# Side-chain changes in an antibody Fv against a MafI family immunity protein

The target was a MafI family immunity protein from Hymenobacter, possibly a single domain of it. The binding site was mostly helical. It included a stretch from an exposed arginine to a pair of tyrosines, and a neighbouring surface of hydrophobic residues and glutamates bordered by a short loop.

Target sequence: MRHRLKEWLGPDKSGVLVKQLLVEAERLGLPSRDTTIAQEYLDYAEWGLAFEHIVTQIFEYAISLTASFYEQVEVCAESMKMPPEAYSILLLLVKK

Starting Fv: VH: EVQLVQSGAEVKKPGESLRISCKGSGYRFGYENMEWVRQMPGKGLEWMGDIDTFDLETNYSPSFQGHVTISADKSISTAYLQWSSLKASDTAMYYCARKKYFLLRQFDYWGQGTLVTVSS VL: DIVMTQTPLSLPVTPGEPASISCKSSQSLYHEKLQIDGLTWYLQKPGQSPQLLIYWASNRVSGVPDRFSGSGSGTDFTLKISRVEAEDVGVYYCQNTYYGPRTFGQGTKLEIK

The two are predicted to dock like this:
Amino acid sequence: MRHRLKEWLGPDKSGVLVKQLLVEAERLGLPSRDTTIAQEYLDYAEWGLAFEHIVTQIFEYAISLTASFYEQVEVCAESMKMPPEAYSILLLLVKK
Amino acid sequence: EVQLVQSGAEVKKPGESLRISCKGSGYRFGYENMEWVRQMPGKGLEWMGDIDTFDLETNYSPSFQGHVTISADKSISTAYLQWSSLKASDTAMYYCARKKYFLLRQFDYWGQGTLVTVSS
Amino acid sequence: DIVMTQTPLSLPVTPGEPASISCKSSQSLYHEKLQIDGLTWYLQKPGQSPQLLIYWASNRVSGVPDRFSGSGSGTDFTLKISRVEAEDVGVYYCQNTYYGPRTFGQGTKLEIK
């Protein structure tokens, strides 16, 4: 009972969140090269690598973000227990 | 666990062709750029160019444009540097390097180098 | 092409003393939108492949001792070693890592005197 990882948001839950993040990243202009790479990481259940690839390439391309997208980044990172330092530089790209 | 293993040393004559290789392992090859760097004997590092191993697009230093060809074969995780006609001035150590940037962590892995000697 | 100019080219240092290496680029390496400089420092120890020390002008790679520090912005950059140790000998290179051809500086050979 209890040792079932309650509320274990595990790879499947993080995978859903990172897949949703990828859809929105593509809408913001992440090139097909990088959406393909991120999707391949997701296909291998490498949610962390997919997330890191998405946020790093957003930064490298200097893609302008919405506050809503940044909140999605935070949700994805929290689900995988990543520290804010993994993505907080992206605040520079949030409009307004 | 990430390794870049380069082909062995070469001794060639001017005018000969040559292709040297750099095989990557321990990571997904087609997701990372691969660079080539020359170091002439006793001299510094020179960036020659790179290849995006995903789409095989290349960028060359103007000093090397038209003098070398950079390519890759994703099916065997290997990048190549080749000359159609070597010159004595091509005598140097050649490194491949993989750069990877994540926001919290940067990685840089270099091959062991391939010594190319071109002499009459 | 962006020309990267290092000074000095040779740097003999007494162990325990500080060292400072200058790198100047012919054009700004500053990304205004990203607020970073595309300037990278490497060390090539004798007989070895180069190794990354510092990226974005001032960020140490994991495992690099904190006696190494990078500073500067735009066209003027500095690598400092607060106390040189024997293991620090080798040739230090700066590189343009965001704009055009990724040119290297000429190298600064650090030696113990």

Every structure, and every gain or loss in binding, was a computational estimate rather than a measurement. Binder residues carry H: (heavy) or L: (light) and are numbered sequentially along each chain; target residues have no prefix. Each round was compared with the parent, the best design up to that point.

## Round 1: H:F54Y

H:F54Y was predicted to diminish binding. In CDR-H2, the phenylalanine lay against R33, T36 and I37, whereas tyrosine kept R33 and I37 but lost T36. The added hydroxyl gained no hydrogen bond and may have displaced the ring.

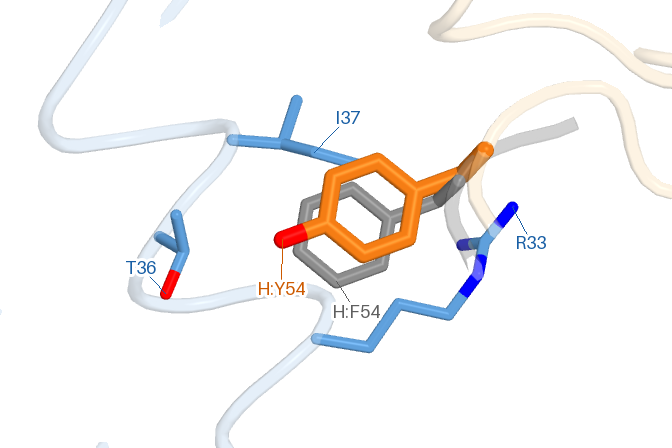
H:F54Y beside R33, T36 and I37, with the old side chain in gray, the new one in orange and target residues in blue. Each close-up shows one of several predicted models, with close polar atoms joined by dashes; the discussion ignores those that don't recur across predictions.

## Round 2: H:R28N and L:Y98L

The affinity of the H:R28N, L:Y98L variant was estimated to be lower than the parent's. H:R28 in CDR-H1 had rested on Y44, while L:Y98 in CDR-L3 had no consistent target contact. The variant could not be placed reliably, and neither change could be blamed alone.

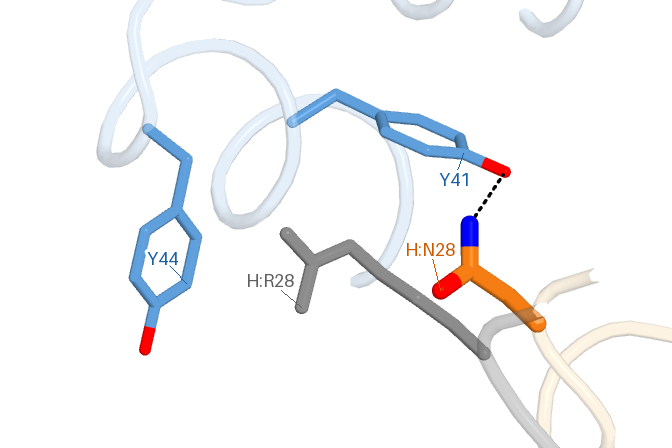
H:R28N with Y41 and Y44.

## Round 3: L:W56F

The L:W56F variant was a worse predicted binder than the parent. Both rings touched F59 from CDR-L2, but with phenylalanine the contact between L:Q35 and L92 disappeared. The larger indole may have helped support the adjacent CDR-L1 loop.

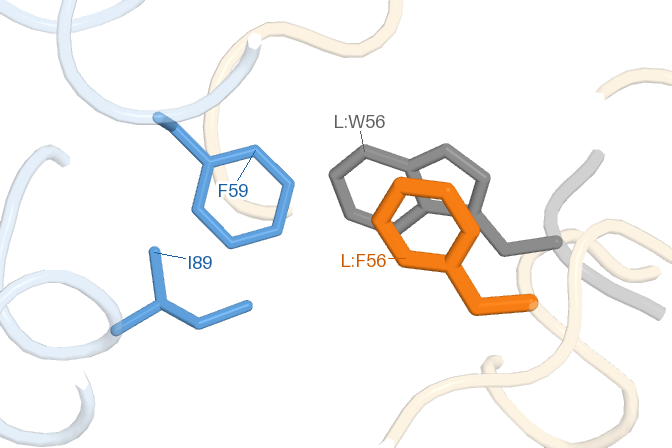
L:W56F with F59 and I89.

## Round 4: L:L34S

The L:L34S variant was expected to bind far less tightly than the parent. This CDR-L1 leucine had nestled against F59, A62 and L93. No dependable binding geometry emerged with serine, which was probably too short to cover that surface.

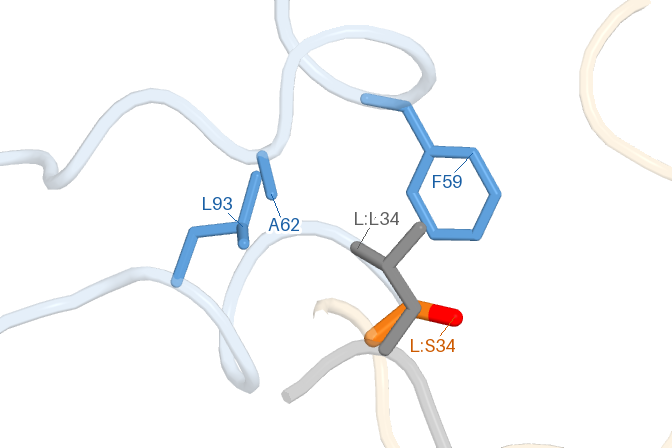
L:L34S with F59, A62 and L93.

## Round 5: H:Y101R

H:Y101R seemed, in the models, to diminish affinity greatly. The CDR-H3 tyrosine only grazed T56 and E60, and the arginine variant's position was uncertain. Those light contacts did not explain so large a loss, but a nearby glutamate was evidently not enough to favor a positive charge.

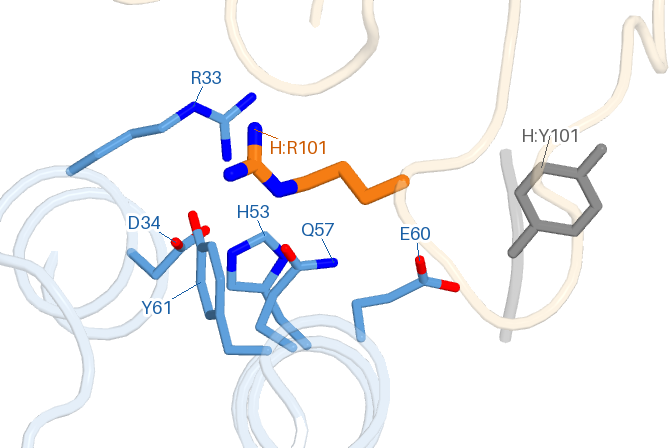
H:Y101R laid onto the parent's pose, with surrounding residues including H53, Q57 and E60.

## Round 6: H:F102I and H:L104P

Together, H:F102I and H:L104P enhanced predicted binding. Within CDR-H3, isoleucine kept the phenylalanine's contact with E52. Proline only brushed E85 and A86, where leucine had sat firmly, and H:L103 lost A86.

These contacts did not account for the gain. Proline and a β-branched residue both restrict the backbone and may have steadied the loop, although their contributions were not separated. Both changes were carried forward.

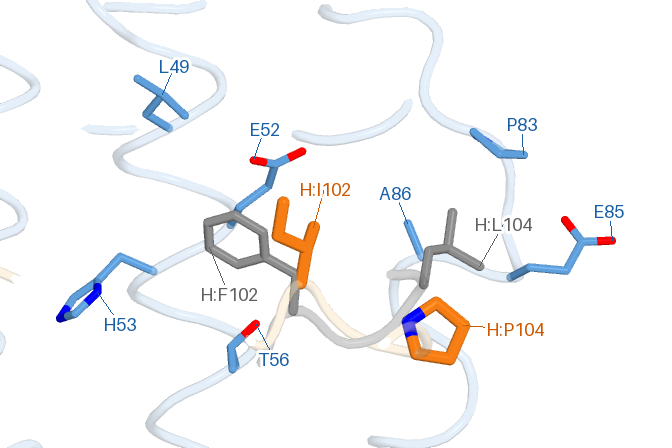
H:F102I and H:L104P with nearby residues including E52, E85 and A86.

## Round 7: H:Y101Q and L:W56V

Affinity with H:Y101Q and L:W56V was estimated to be far below that of the new parent. There, H:Y101 leaned on T56 and E60, and L:W56 on F59. The variant had no well-defined placement. Removing both aromatic rings plausibly stripped away nonpolar surface, but the loss could not be divided between them.

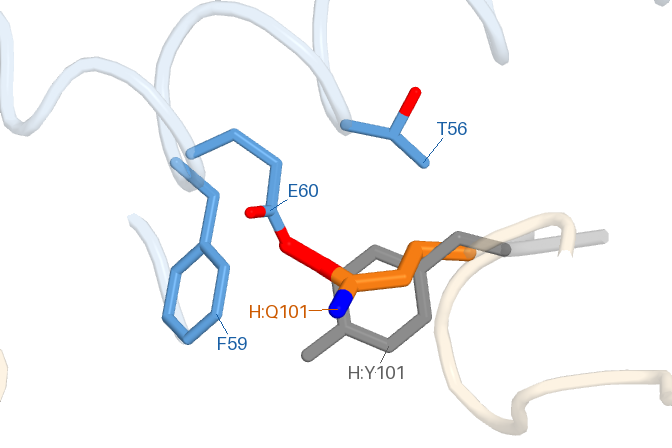
H:Y101Q with T56, F59 and E60.

## Round 8: H:Y31Q

H:Y31Q gave a worse modelled binder than the parent. The CDR-H1 tyrosine contacted I37, E40 and Y41 and hydrogen-bonded to E40. Glutamine retained I37 and Y41, and formed hydrogen bonds to Y41 and, through its backbone, to R33, but it lost E40. The new bonds apparently did not compensate for the broad ring and its link to the glutamate.

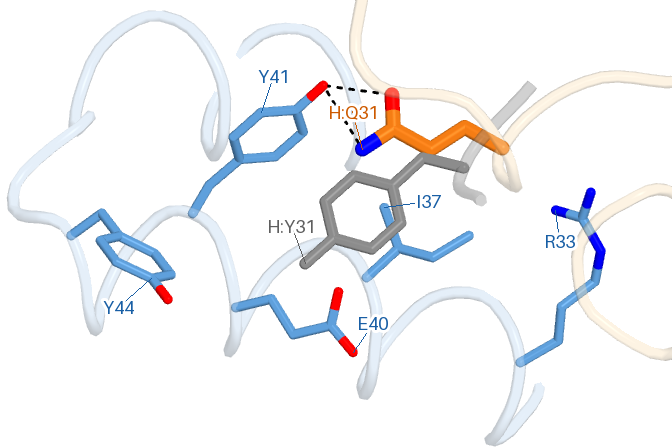
H:Y31Q with R33, I37, E40, Y41 and Y44.

## Round 9: L:L34K

The L:L34K variant was expected to bind more tightly than the parent. Lysine preserved the leucine's contacts with F59 and A62, extended to E60, and hydrogen-bonded to the backbone of F59 and E60. Its methylene chain probably stood in for leucine while its amine reached carbonyls at the end of the helix.

Elsewhere, H:N33 gained a hydrogen bond to the target's R33 and H:D52 gained close contact with that arginine, while H:Y101 lost E60 and H:L103 lost F59. L:L34K was carried forward.

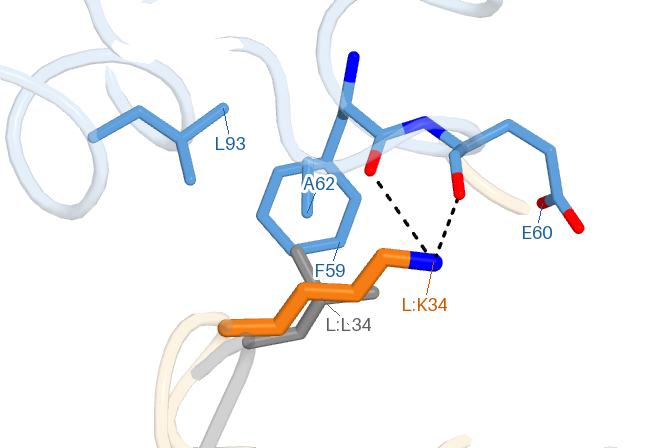
L:L34K with F59, E60, A62 and L93.

## Round 10: H:Q106V

H:Q106V appeared to cut computed affinity sharply. In the parent, this CDR-H3 glutamine hydrogen-bonded to T56, which a valine side chain cannot do. The variant's placement was unreliable, so the lost bond was only a possible cause, alongside a change in loop shape.

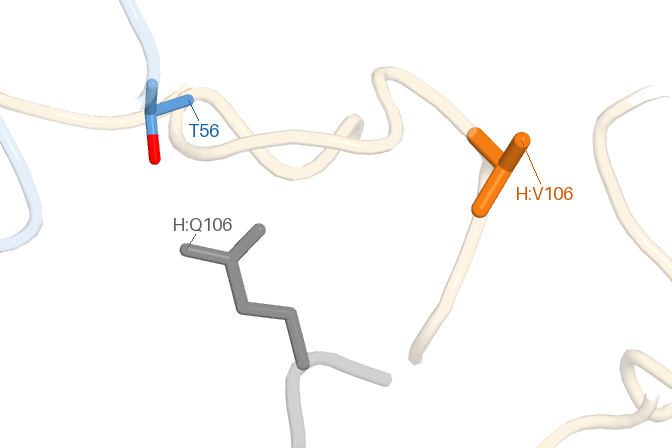
H:Q106V laid onto the parent's pose, with T56.

## Round 11: L:K34N

L:K34N greatly diminished predicted binding. Asparagine still touched F59 and A62 and bonded to the F59 backbone, but lost both the packing and the backbone hydrogen bond at E60. The contacts with R33 gained in round 9 also vanished. The shorter amide probably offered neither the reach of lysine nor the nonpolar surface of leucine.

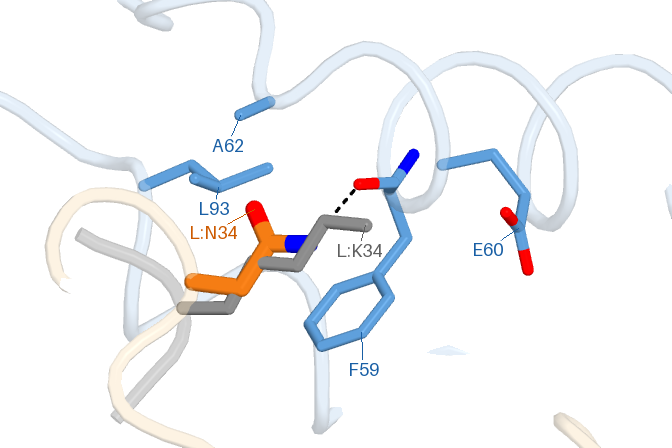
L:K34N with F59, E60, A62 and L93.

## Round 12: H:L103Y and L:K34D

The estimated affinity of the H:L103Y, L:K34D variant was much lower than the parent's. H:L103 in CDR-H3 had fitted against E52, V55 and I89, and L:K34 had bonded to the F59 and E60 backbone. The models did not settle on a trustworthy complex. Tyrosine may have crowded the leucine's site, and aspartate would be poorly matched to carbonyl oxygens and E60, but neither change was tested alone.

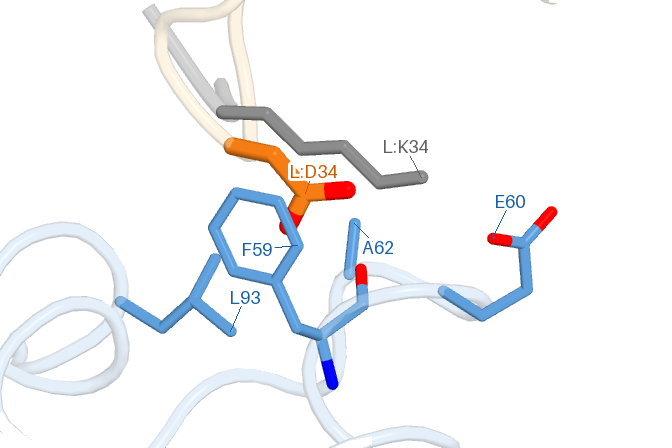
L:K34D laid onto the parent's pose, with F59, E60, A62 and L93.

## Round 13: H:F54G

The H:F54G variant was a weaker predicted binder than the parent. Glycine gave up T36 and I37 and only skimmed R33, which also lost its hydrogen bond from H:N33 and its packing with H:D52. Together with round 1, this suggested that an unsubstituted phenyl ring suited the patch.

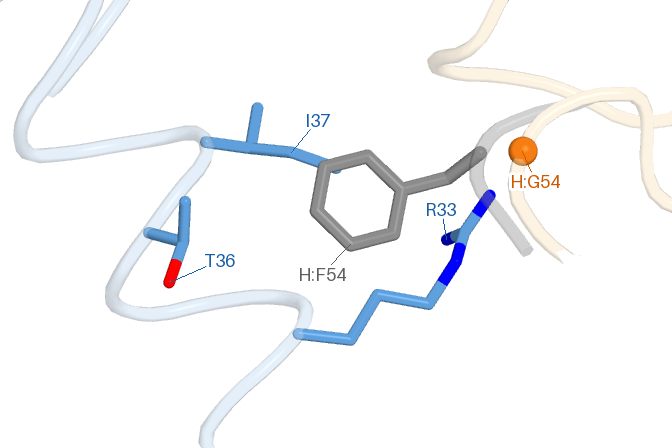
H:F54G with R33, T36 and I37.

## Round 14: L:K34W

The L:K34W variant was expected to bind much less tightly than the parent. Lysine had lain along F59, E60 and A62, whereas tryptophan yielded no convincing arrangement. The rigid indole was probably too bulky for a site that had accepted leucine and lysine, and it lacked the amine that bonded to the target's backbone.

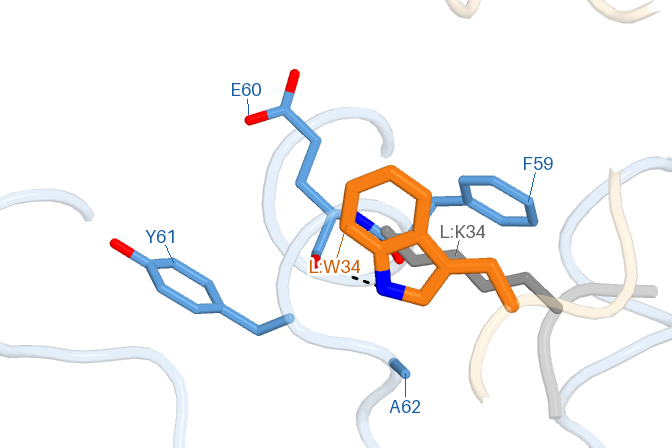
L:K34W with F59, E60, Y61 and A62.

## Round 15: H:Y101L

H:Y101L seemed to enhance modelled affinity. The tyrosine no longer made any persistent target contact in this parent, whereas leucine settled against T56 and E60. H:Y31 gained a backbone hydrogen bond to R33, H:L103 gained one to T56, and H:I102 regained E52, although H:N33 lost its bond to R33.

A compact nonpolar side chain probably let CDR-H3 seat more closely, consistent with the poor predictions for the arginine and glutamine variants. The change was kept.

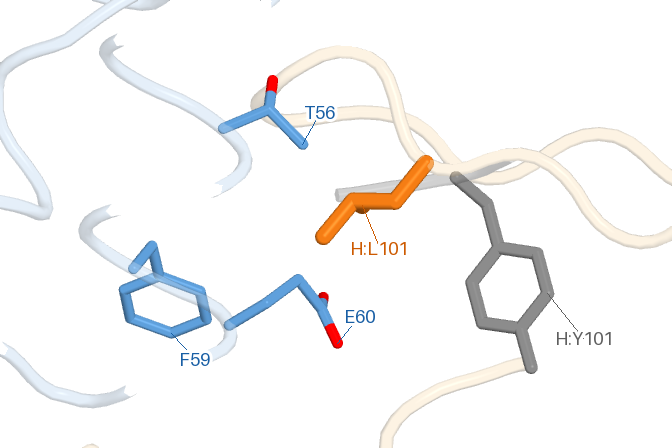
H:Y101L with T56, F59 and E60.

## The final design

The best design combined H:Y101L, H:F102I, H:L104P and L:L34K. It was predicted to bind far better than the starting Fv, with a confidently modelled interface.

Final Fv: VH: EVQLVQSGAEVKKPGESLRISCKGSGYRFGYENMEWVRQMPGKGLEWMGDIDTFDLETNYSPSFQGHVTISADKSISTAYLQWSSLKASDTAMYYCARKKLILPRQFDYWGQGTLVTVSS VL: DIVMTQTPLSLPVTPGEPASISCKSSQSLYHEKKQIDGLTWYLQKPGQSPQLLIYWASNRVSGVPDRFSGSGSGTDFTLKISRVEAEDVGVYYCQNTYYGPRTFGQGTKLEIK

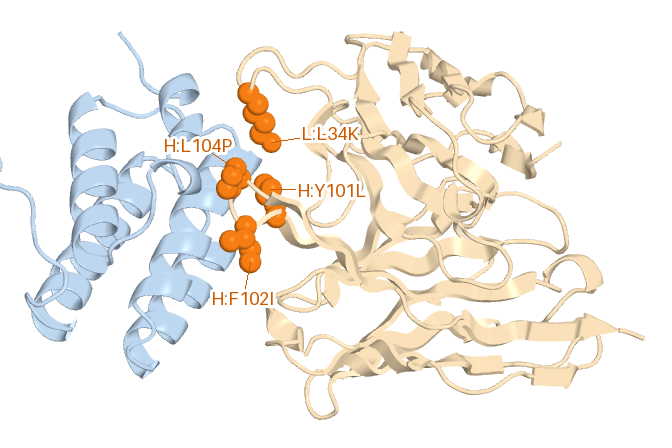
The whole final complex, with the target in pale blue, the binder in pale orange and side chains that differ from the start as orange spheres.

## What the target wants from a binder

Along the helix from R33 to Y41, the predictions favored phenylalanine at H:54 over R33, T36 and I37, and tyrosine at H:31 to cover I37 and Y41 and bond to E40. H:D52 supplied a salt bridge to R33, though it was never varied.

Across the central surface, they favored compact nonpolar CDR-H3 residues: H:L101 against T56 and E60, and H:L103 against V55, T56, F59 and I89. H:I102 and H:P104, beside E52 and E85, were favored as a pair. Glutamine was preferred to valine at H:106, although it was not among the final contacts.

Around F59, they favored tryptophan at L:56 and a long, flexible lysine at L:34 that could reach the backbone of F59 and E60. The unvaried L:K33, L:Q35 and L:I36 completed this edge by engaging A62, S64, L93, L92 and F59.

The predictions argued against short polar residues or a bulky ring at L:34, arginine at H:101, and the tested replacements for the aromatics at H:31, H:54 and L:56. Tyrosine at H:103 and glutamine at H:101 were disfavored only in combination with other changes.